# Fitting an antibody to a KTSC domain surface

The site posed a problem of mixed chemistry: a binder had to cover aromatic and aliphatic side chains while accommodating the acids, bases and exposed backbone between them. The target was a KTSC domain-containing protein from Luteibacter pinisoli, and the binder was an antibody Fv.

Target sequence: MMRERVDSSVMAAIGYDPDAQVMEVEFVSGAVYRYAPVSGALYARFRTASSLGQFFDAYIRDVVPFTRLV

Starting design: VH: EVQLVESGGGLVQPGGSLRLSCVASGLTLRYKDVSWVRQAPGKGLEWVSAIRGPRSRIYYSDSVKGRFTISRDSSMNTLYLQMDSLRVEDTAVYFCARDPYDSDDDYYEPTDYFAYWGQGTLVTVSS VL: QSVVTQPPSVSAAPGQKVTISCSGGSFNLEEQDVSWYQQLPGTAPKLLIYDNNKRPSGIPDRFSGSKSGTSATLDITGLQTGDEADYYCGTLDSTLHQSVFGGGTKLTVL

Backbone model:
């Protein structure tokens, strides 16, 4: 999955596969996590949020099942 | 010195209530994932409840849901467990346990293990 | 349903190796990281292994962890009498948002 760099103090890059409904988040620590399922609507709201960190905490963290990849 | 110190345990009759506290020193509970874990005499570890992250999301095991209430006072650096409608099977040592993340800033990475543990407080529910 | 199982006991002589297993059964440990805890008699649990195979500072390398498929293992080599303890595996059910511990394994050093 290709991840795009983002402007965030906590996340370095985010990738999304709409067919699999899988999101990957690379944190500034270098850790990479896979979140699934992530709907296209949820992903669109995330990437258009005024704060990626606040949105992630509100709607992704401890809400969407995850697996650590790195 | 880094410490988690539980208190508030004791002897109580079935149907009674207790409030446990866990005071942290040398580390913060603010924004962290913090849990209560209990151990009945001669038994294994059982996760009870957690309060997680900056939004303080709260989760309970099915065995305590509706009877126990977890809370956190970040200004006092203290985790609480209000235990109501206590049963004999709630008899255990109750441990406070925290995630590994030591930064004072917001922590957004998920965590799934406990780096810091208190020494526990004994709750005995008996007639 | 999250069920993680461990053998109730293992034993070996000083200097030998033991392996303690942690099996998810129907719980998919392949997708979740496993941690291991040591509980010496009368004490609190202590983290030995996190992220399947990493050791915190201060844990000797004779403790090692691994995960393959639906099973995780803790290996202890060069057994010492001070290693007599209960050992727990732990993980998170990220669907139910509940932490899960195995039933524990009592290690006896004969």
């Amino acid at each position: 999955m290709m991840r795009e760099r983002v402007d965030s103090s906590v996340m370095a890059a985010i990738g999304y596969d709409p067919d699999a409904q899988v999101m990957e988040v690379e944190f500034v620590s270098g850790a990479v996590y896979r979140y699934a399922p992530v709907s296209g609507a949820l992903y669109a709201r995330f990437r258009t949020a005024s704060s990626l960190g606040q949105f992630f905490d509100a709607y992704i963290r401890d809400v969407v099942p995850f697996t650590r990849l790195v | 010195e880094v410490q988690l110190v539980e208190s508030g345990g004791g002897l109580v009759q079935p149907g009674g209530s207790l409030r446990l506290s866990c005071v942290a020193s040398g580390l913060t509970l603010r924004y962290k994932d913090v849990s209560w874990v209990r151990q009945a005499p001669g038994k294994g570890l059982e996760w009870v409840s957690a309060i997680r992250g900056p939004r303080s999301r709260i989760y309970y095991s099915d065995s305590v849901k509706g009877r126990f209430t977890i809370s956190r006072d970040s200004s006092m650096n203290t985790l609480y467990l209000q235990m109501d409608s206590l049963r004999v099977e709630d008899t255990a040592v109750y441990f406070c346990a925290r995630d590994p993340y030591d930064s004072d800033d917001d922590y957004y990475e998920p965590t799934d293990y406990f780096a810091y543990w208190g020494q526990g407080t004994l709750v005995t529910v008996s007639s | 349903q999250s069920v993680v199982t461990q053998p109730p006991s293992v034993s070996a002589a000083p200097g030998q190796k033991v392996t303690i297993s942690c099996s998810g059964g129907s719980f998919n440990l392949e997708e979740q990281d496993v941690s291991w805890y040591q509980q010496l008699p009368g004490t609190a649990p202590k983290l030995l292994i996190y992220d399947n195979n990493k050791r915190p500072s201060g844990i000797p390398d004779r403790f090692s962890g691994s995960k393959s498929g639906t099973s995780a293992t803790l290996d202890i080599t060069g057994l010492q009498t001070g290693d007599e303890a209960d050992y727990y595996c732990g993980t998170l059910d990220s669907t139910l948002h509940q932490s899960v511990f195995g039933g524990g394994t009592k290690l006896t050093v004969l």

All structures were modeled, and their effects on binding are estimates that no experiment has tested. Numbering runs sequentially along each chain rather than by an antibody scheme. Each step was made on the baseline, the best design up to that point.

## Step 1: heavy-chain Y108F and E109D

In CDR-H3, heavy-chain Y108 lay against target V10, G53, F56 and D57, while E109 touched target F27 and Y33 and hydrogen-bonded to S29. Both bonded to target R61 through their backbones.

The pair appeared severely detrimental to predicted binding and was dropped. No reliable pose emerged, so the harm could not be traced to either the missing hydroxyl or the shorter acid.

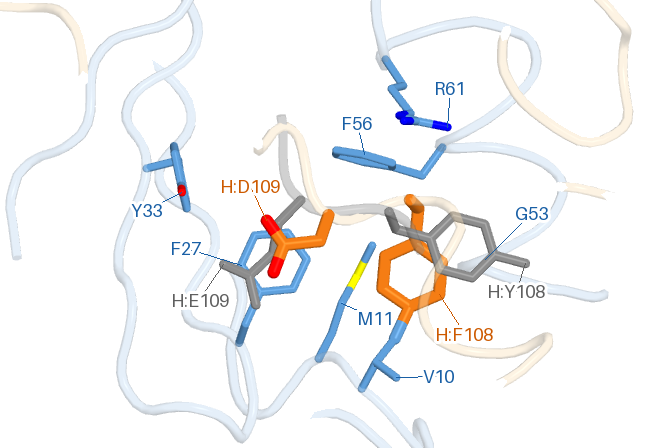
Heavy-chain Y108F and E109D, with old side chains in gray, new ones in orange, and target residues including V10, F27, Y33, F56 and R61 in blue. Dashes in these pictures mark polar contacts in a single prediction; the discussion ignores those that don't recur across predictions.

## Step 2: heavy-chain P54G and light-chain N52F

Heavy-chain P54 in CDR-H2 rested on target D57, and light-chain N52 in CDR-L2 grazed target R68.

The computed verdict was a loss, and the baseline stood. The new contacts were uncertain. Glycine may have loosened its loop, or phenylalanine may have crowded the edge of the site.

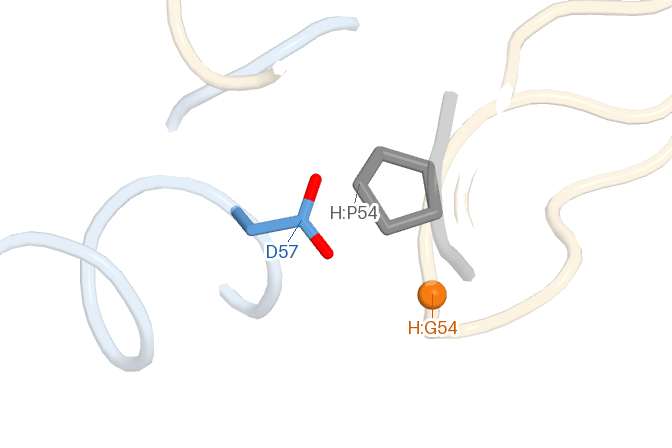
Heavy-chain P54G beside target D57.

## Step 3: heavy-chain R57K and light-chain Q32R

Both original residues hydrogen-bonded to the target's backbone, heavy-chain R57 in CDR-H2 at A58 and light-chain Q32 in CDR-L1 at F66.

With these changes, predicted affinity fell, and neither was kept. The complex had no dependable geometry. Such bonds require the right reach and angle, which either replacement may have lacked.

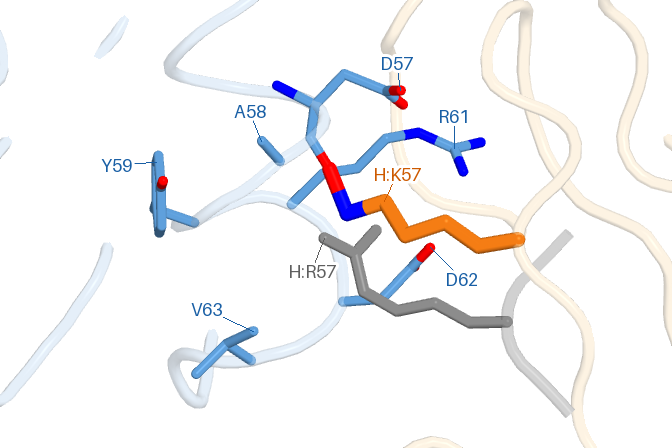
Heavy-chain R57K near target A58, D62 and V63.

## Step 4: heavy-chain G53R

Heavy-chain G53 in CDR-H2 made only glancing contact with target R61.

Arginine appeared detrimental to modeled binding and was discarded. It could not be placed reliably, but added bulk, repulsion from target R61 and the loss of glycine's backbone freedom were all plausible causes.

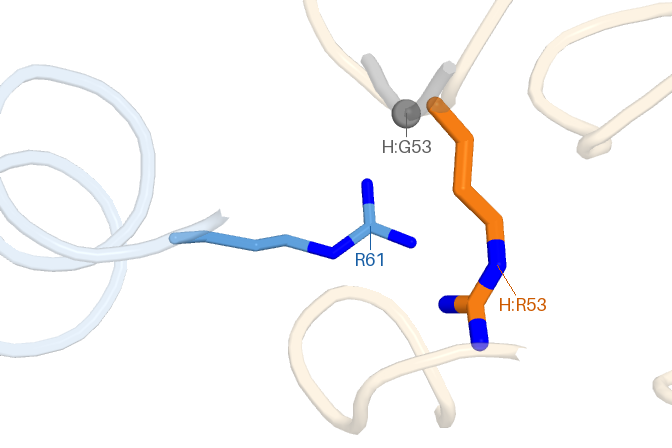
Heavy-chain G53R beside target R61.

## Step 5: heavy-chain R55K and Y107R

Heavy-chain R55 in CDR-H2 leaned on target D57 and A58. In CDR-H3, the backbone of heavy-chain Y107 bonded to target R61.

The predicted verdict was neutral, so the baseline stayed. Heavy-chain K55 touched only target A58, while R107 kept the backbone bond and added a salt bridge to target D57. Light-chain Q32 and H97 lost hydrogen bonds amid other rearrangements, which may have offset the new bridge.

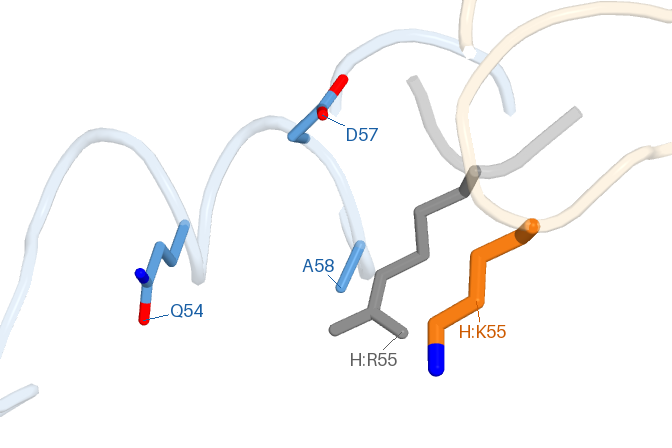
Heavy-chain R55K with target Q54, D57 and A58.

## Step 6: heavy-chain G53D and light-chain S94G

Heavy-chain G53 sat at the fringe of target R61. Light-chain S94 in CDR-L3 touched target F66 and bonded to its backbone.

The binder's expected affinity fell with this pair, which was set aside without yielding a trustworthy pose. Both charges had now fared poorly at heavy-chain 53, suggesting a need for glycine, although removing the serine could also explain this loss.

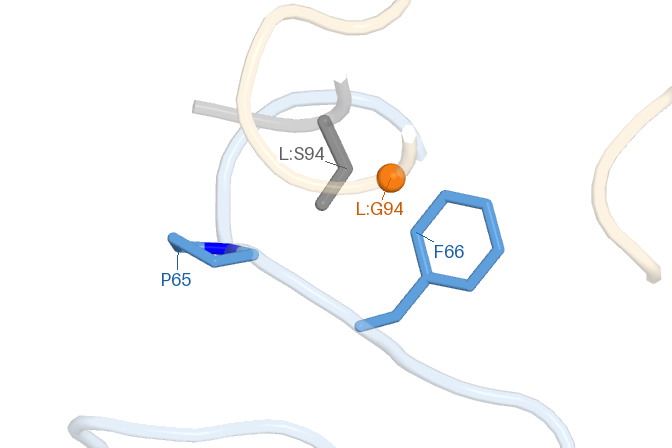
Light-chain S94G beside target P65 and F66.

## Step 7: heavy-chain R57Q and Y108W

Heavy-chain R57 bonded to the backbone of target A58, and heavy-chain Y108 covered target V10, G53, F56 and D57.

Together the changes appeared strongly detrimental to predicted binding and were rejected. The contacts were unresolved. Glutamine may have been too short to stand in for arginine, or tryptophan too bulky for its patch.

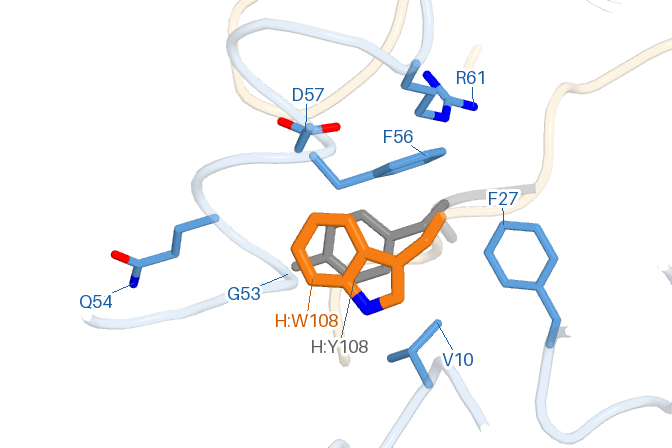
Heavy-chain Y108W among target V10, G53, F56, D57 and R61.

## Step 8: heavy-chain Y108F and light-chain S94A

Each change removed a hydroxyl, one from heavy-chain Y108 beside target V10 and D57, the other from light-chain S94, which bonded to the backbone of target F66.

The modeled verdict was a loss, leaving the baseline intact. No clear pose formed. Both designs lacking the serine had lost ground, but so had both carrying this phenylalanine, so the cause remained ambiguous.

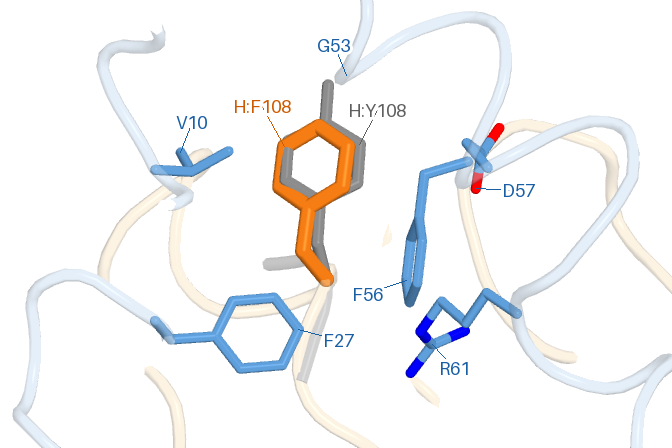
Heavy-chain Y108F among target V10, F27, F56 and D57.

## Step 9: heavy-chain Y107K and T111R, light-chain L92Y

Heavy-chain Y107 bonded through its backbone to target R61, while T111 in the same loop had no consistent partner. Light-chain L92 in CDR-L3 lay against target F66.

Predicted affinity rose with these changes, and all three entered the baseline. Heavy-chain K107 kept the backbone bond, R111 met target R61 despite their like charges, and light-chain Y92 stayed on target F66. Heavy-chain R52 also gained a salt bridge to target D62. Aromatic packing or a resettled CDR-H3 may have helped, but no change was tested alone.

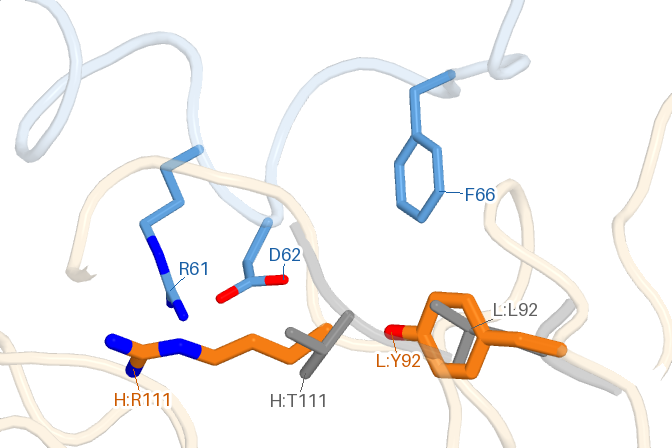
Light-chain L92Y and heavy-chain T111R with target R61, D62 and F66.

## Step 10: light-chain L96A

Light-chain L96 in CDR-L3 had no lasting contact with the target.

The change appeared inconsequential for computed binding and was not kept. Alanine also stayed clear of the target, which probably explained the indifference, although heavy-chain Y108 and P110 gained backbone hydrogen bonds.

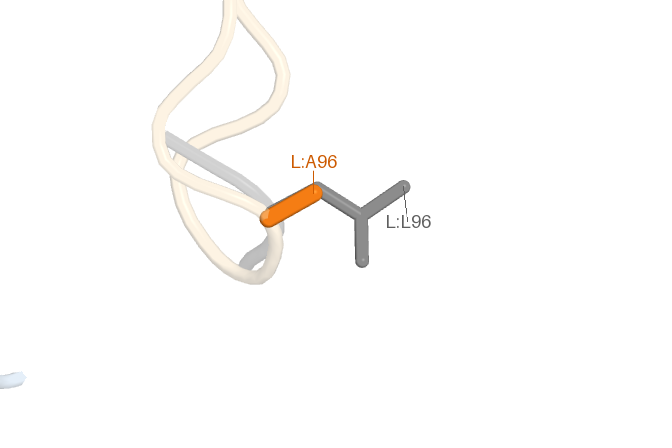
Light-chain L96A, with no target residue near enough to draw.

## Step 11: light-chain E31G and D33Y

In CDR-L1, light-chain E31 formed a salt bridge with target R34 and bonded through its backbone to target T67. Light-chain D33 lay against target R68 in another salt bridge.

The predicted verdict was a gain, and both changes were carried forward. Light-chain G31 made a backbone-to-backbone bond with target R68, and light-chain Y33 covered target R68 and V70. Backbone pairing and broader packing apparently suited this strand better than the two salt bridges had.

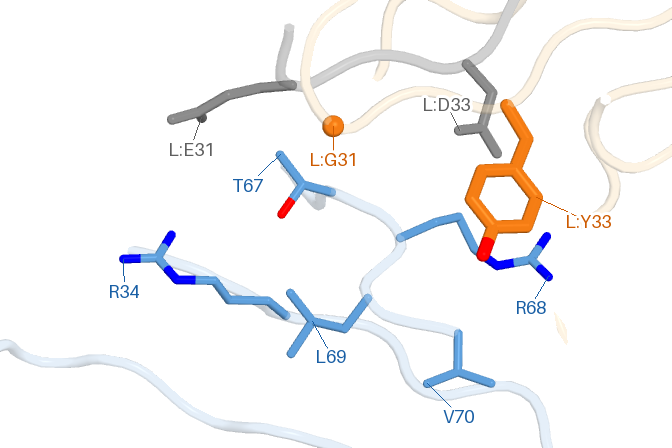
Light-chain E31G and D33Y with target R34, T67, R68 and V70.

## Step 12: heavy-chain Y59F and light-chain H97F

Heavy-chain Y59 in CDR-H2 and light-chain H97 in CDR-L3 each touched target D62 and bonded to its backbone. The histidine also reached target V63.

Modeled affinity held steady, and so did the baseline. Heavy-chain F59 remained on target D62, and light-chain F97 spread along target D62 through P65, but neither could hydrogen-bond. The added nonpolar contact may have roughly repaid the lost bonds.

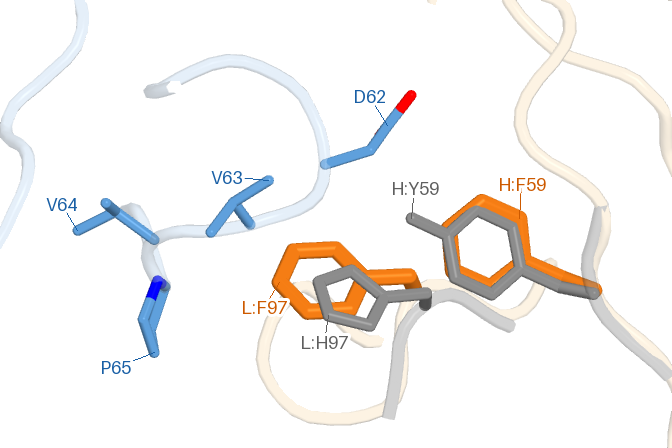
Light-chain H97F and heavy-chain Y59F along target D62, V63, V64 and P65.

## Step 13: heavy-chain K32R and R55G

Heavy-chain K32 in CDR-H1 had no regular target contact. Heavy-chain R55 rested on target D57 and A58, with its backbone bonded to D57.

The pair appeared beneficial to predicted binding and joined the baseline. Heavy-chain R32 still lacked a partner, G55 retained only the backbone bond, and R57 gained contact with target D62. Glycine may have let CDR-H2 settle, but the contacts did not clearly explain the gain or assign it to either change.

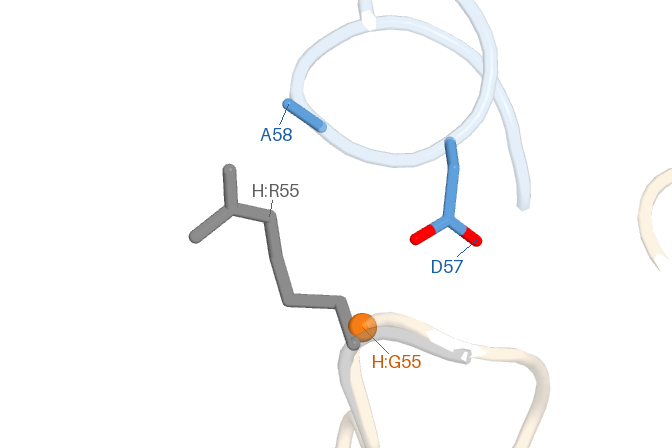
Heavy-chain R55G beside target D57 and A58.

## Step 14: heavy-chain D112T

Heavy-chain D112 in CDR-H3 only brushed target F66.

The computed verdict was a gain, and threonine was adopted. It packed against target F66, and heavy-chain P110 gained contact there too. An uncharged side chain with a methyl group probably made a better neighbor for the ring than a carboxylate, which is costly to strip of water.

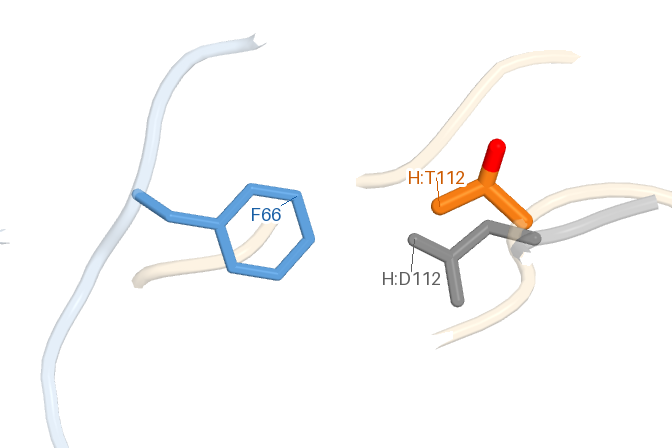
Heavy-chain D112T beside target F66.

## Step 15: heavy-chain R57N

Heavy-chain R57 bonded to the backbone of target A58 and lay against target V63.

With asparagine, predicted affinity fell, so arginine stayed. The shorter side chain bonded to the backbone of target D57 instead and no longer reached V63. Arginine's length and guanidinium group probably mattered, consistent with the paired losses involving lysine and glutamine.

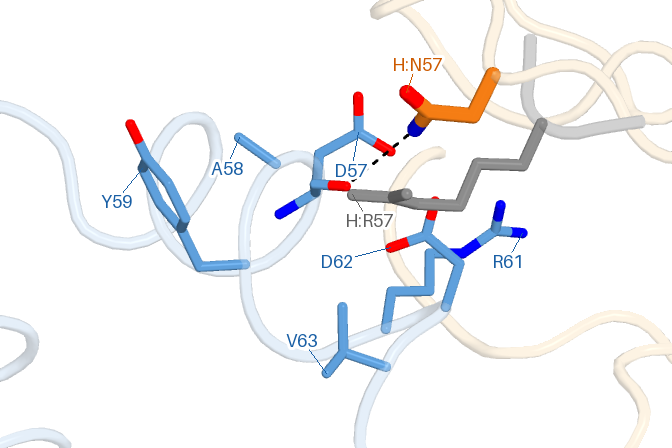
Heavy-chain R57N near target D57, A58 and V63.

## Step 16: heavy-chain Y108D

Heavy-chain Y108 now touched target V10, G53 and D57, and its backbone bonded to target R61.

Aspartate appeared to make little difference to predicted binding and was not adopted. It preserved the backbone bond and contact with target V10 and D57, despite sharing the latter's charge. The ring thus seemed dispensable in this baseline. The earlier losses with phenylalanine and tryptophan may have reflected their companion changes or the older background.

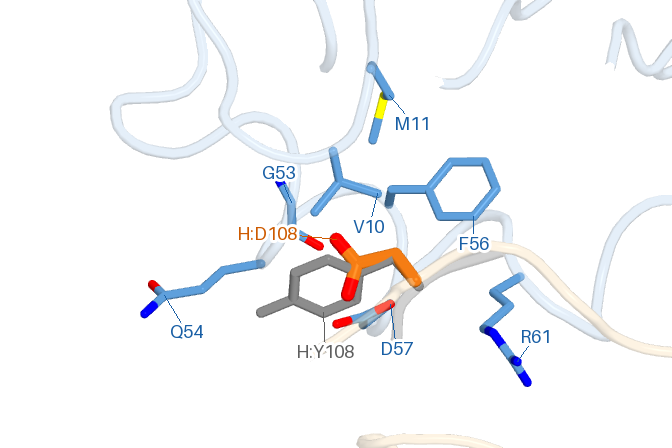
Heavy-chain Y108D among target V10, G53, D57 and R61.

## The resulting design

The best design was the one from step 14, predicted to bind far better than the start. It carried heavy-chain K32R, R55G, Y107K, T111R and D112T, with light-chain E31G, D33Y and L92Y.

Final sequence: VH: EVQLVESGGGLVQPGGSLRLSCVASGLTLRYRDVSWVRQAPGKGLEWVSAIRGPGSRIYYSDSVKGRFTISRDSSMNTLYLQMDSLRVEDTAVYFCARDPYDSDDDKYEPRTYFAYWGQGTLVTVSS VL: QSVVTQPPSVSAAPGQKVTISCSGGSFNLEGQYVSWYQQLPGTAPKLLIYDNNKRPSGIPDRFSGSKSGTSATLDITGLQTGDEADYYCGTYDSTLHQSVFGGGTKLTVL

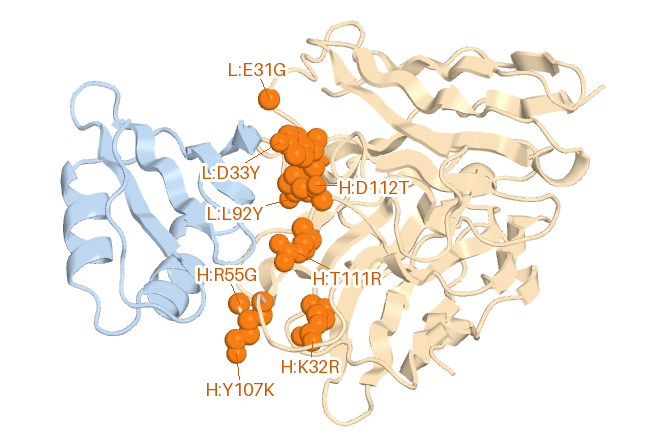
The final complex, with the target in pale blue, the binder in pale orange and the changed side chains as orange spheres.

## What the target wanted

The predictions favored uncharged packing around target F66, supplied by heavy-chain P110 and T112 and light-chain Y92, with polar light-chain Q32 and S94 bonding to its backbone. Along target R68 and V70, they favored glycine at light-chain 31 together with an aromatic at 33, while light-chain D51 kept a salt bridge to R68.

At target R61 and D62, the preferred models offered opposite charges from heavy-chain D33 and R52, plus backbone bonds to R61 from heavy-chain 108 and 109. Heavy-chain E109 also engaged target F27, S29 and Y33, and a long arginine at heavy-chain 57 spanned target A58 and V63.

The predictions argued against a shorter residue at heavy-chain 57, arginine in place of heavy-chain G53, and an acid beside target F66. Less certainly, since the evidence came from paired changes, they favored leaving the hydrogen-bonding side chains of heavy-chain E109 and light-chain Q32 and S94 intact.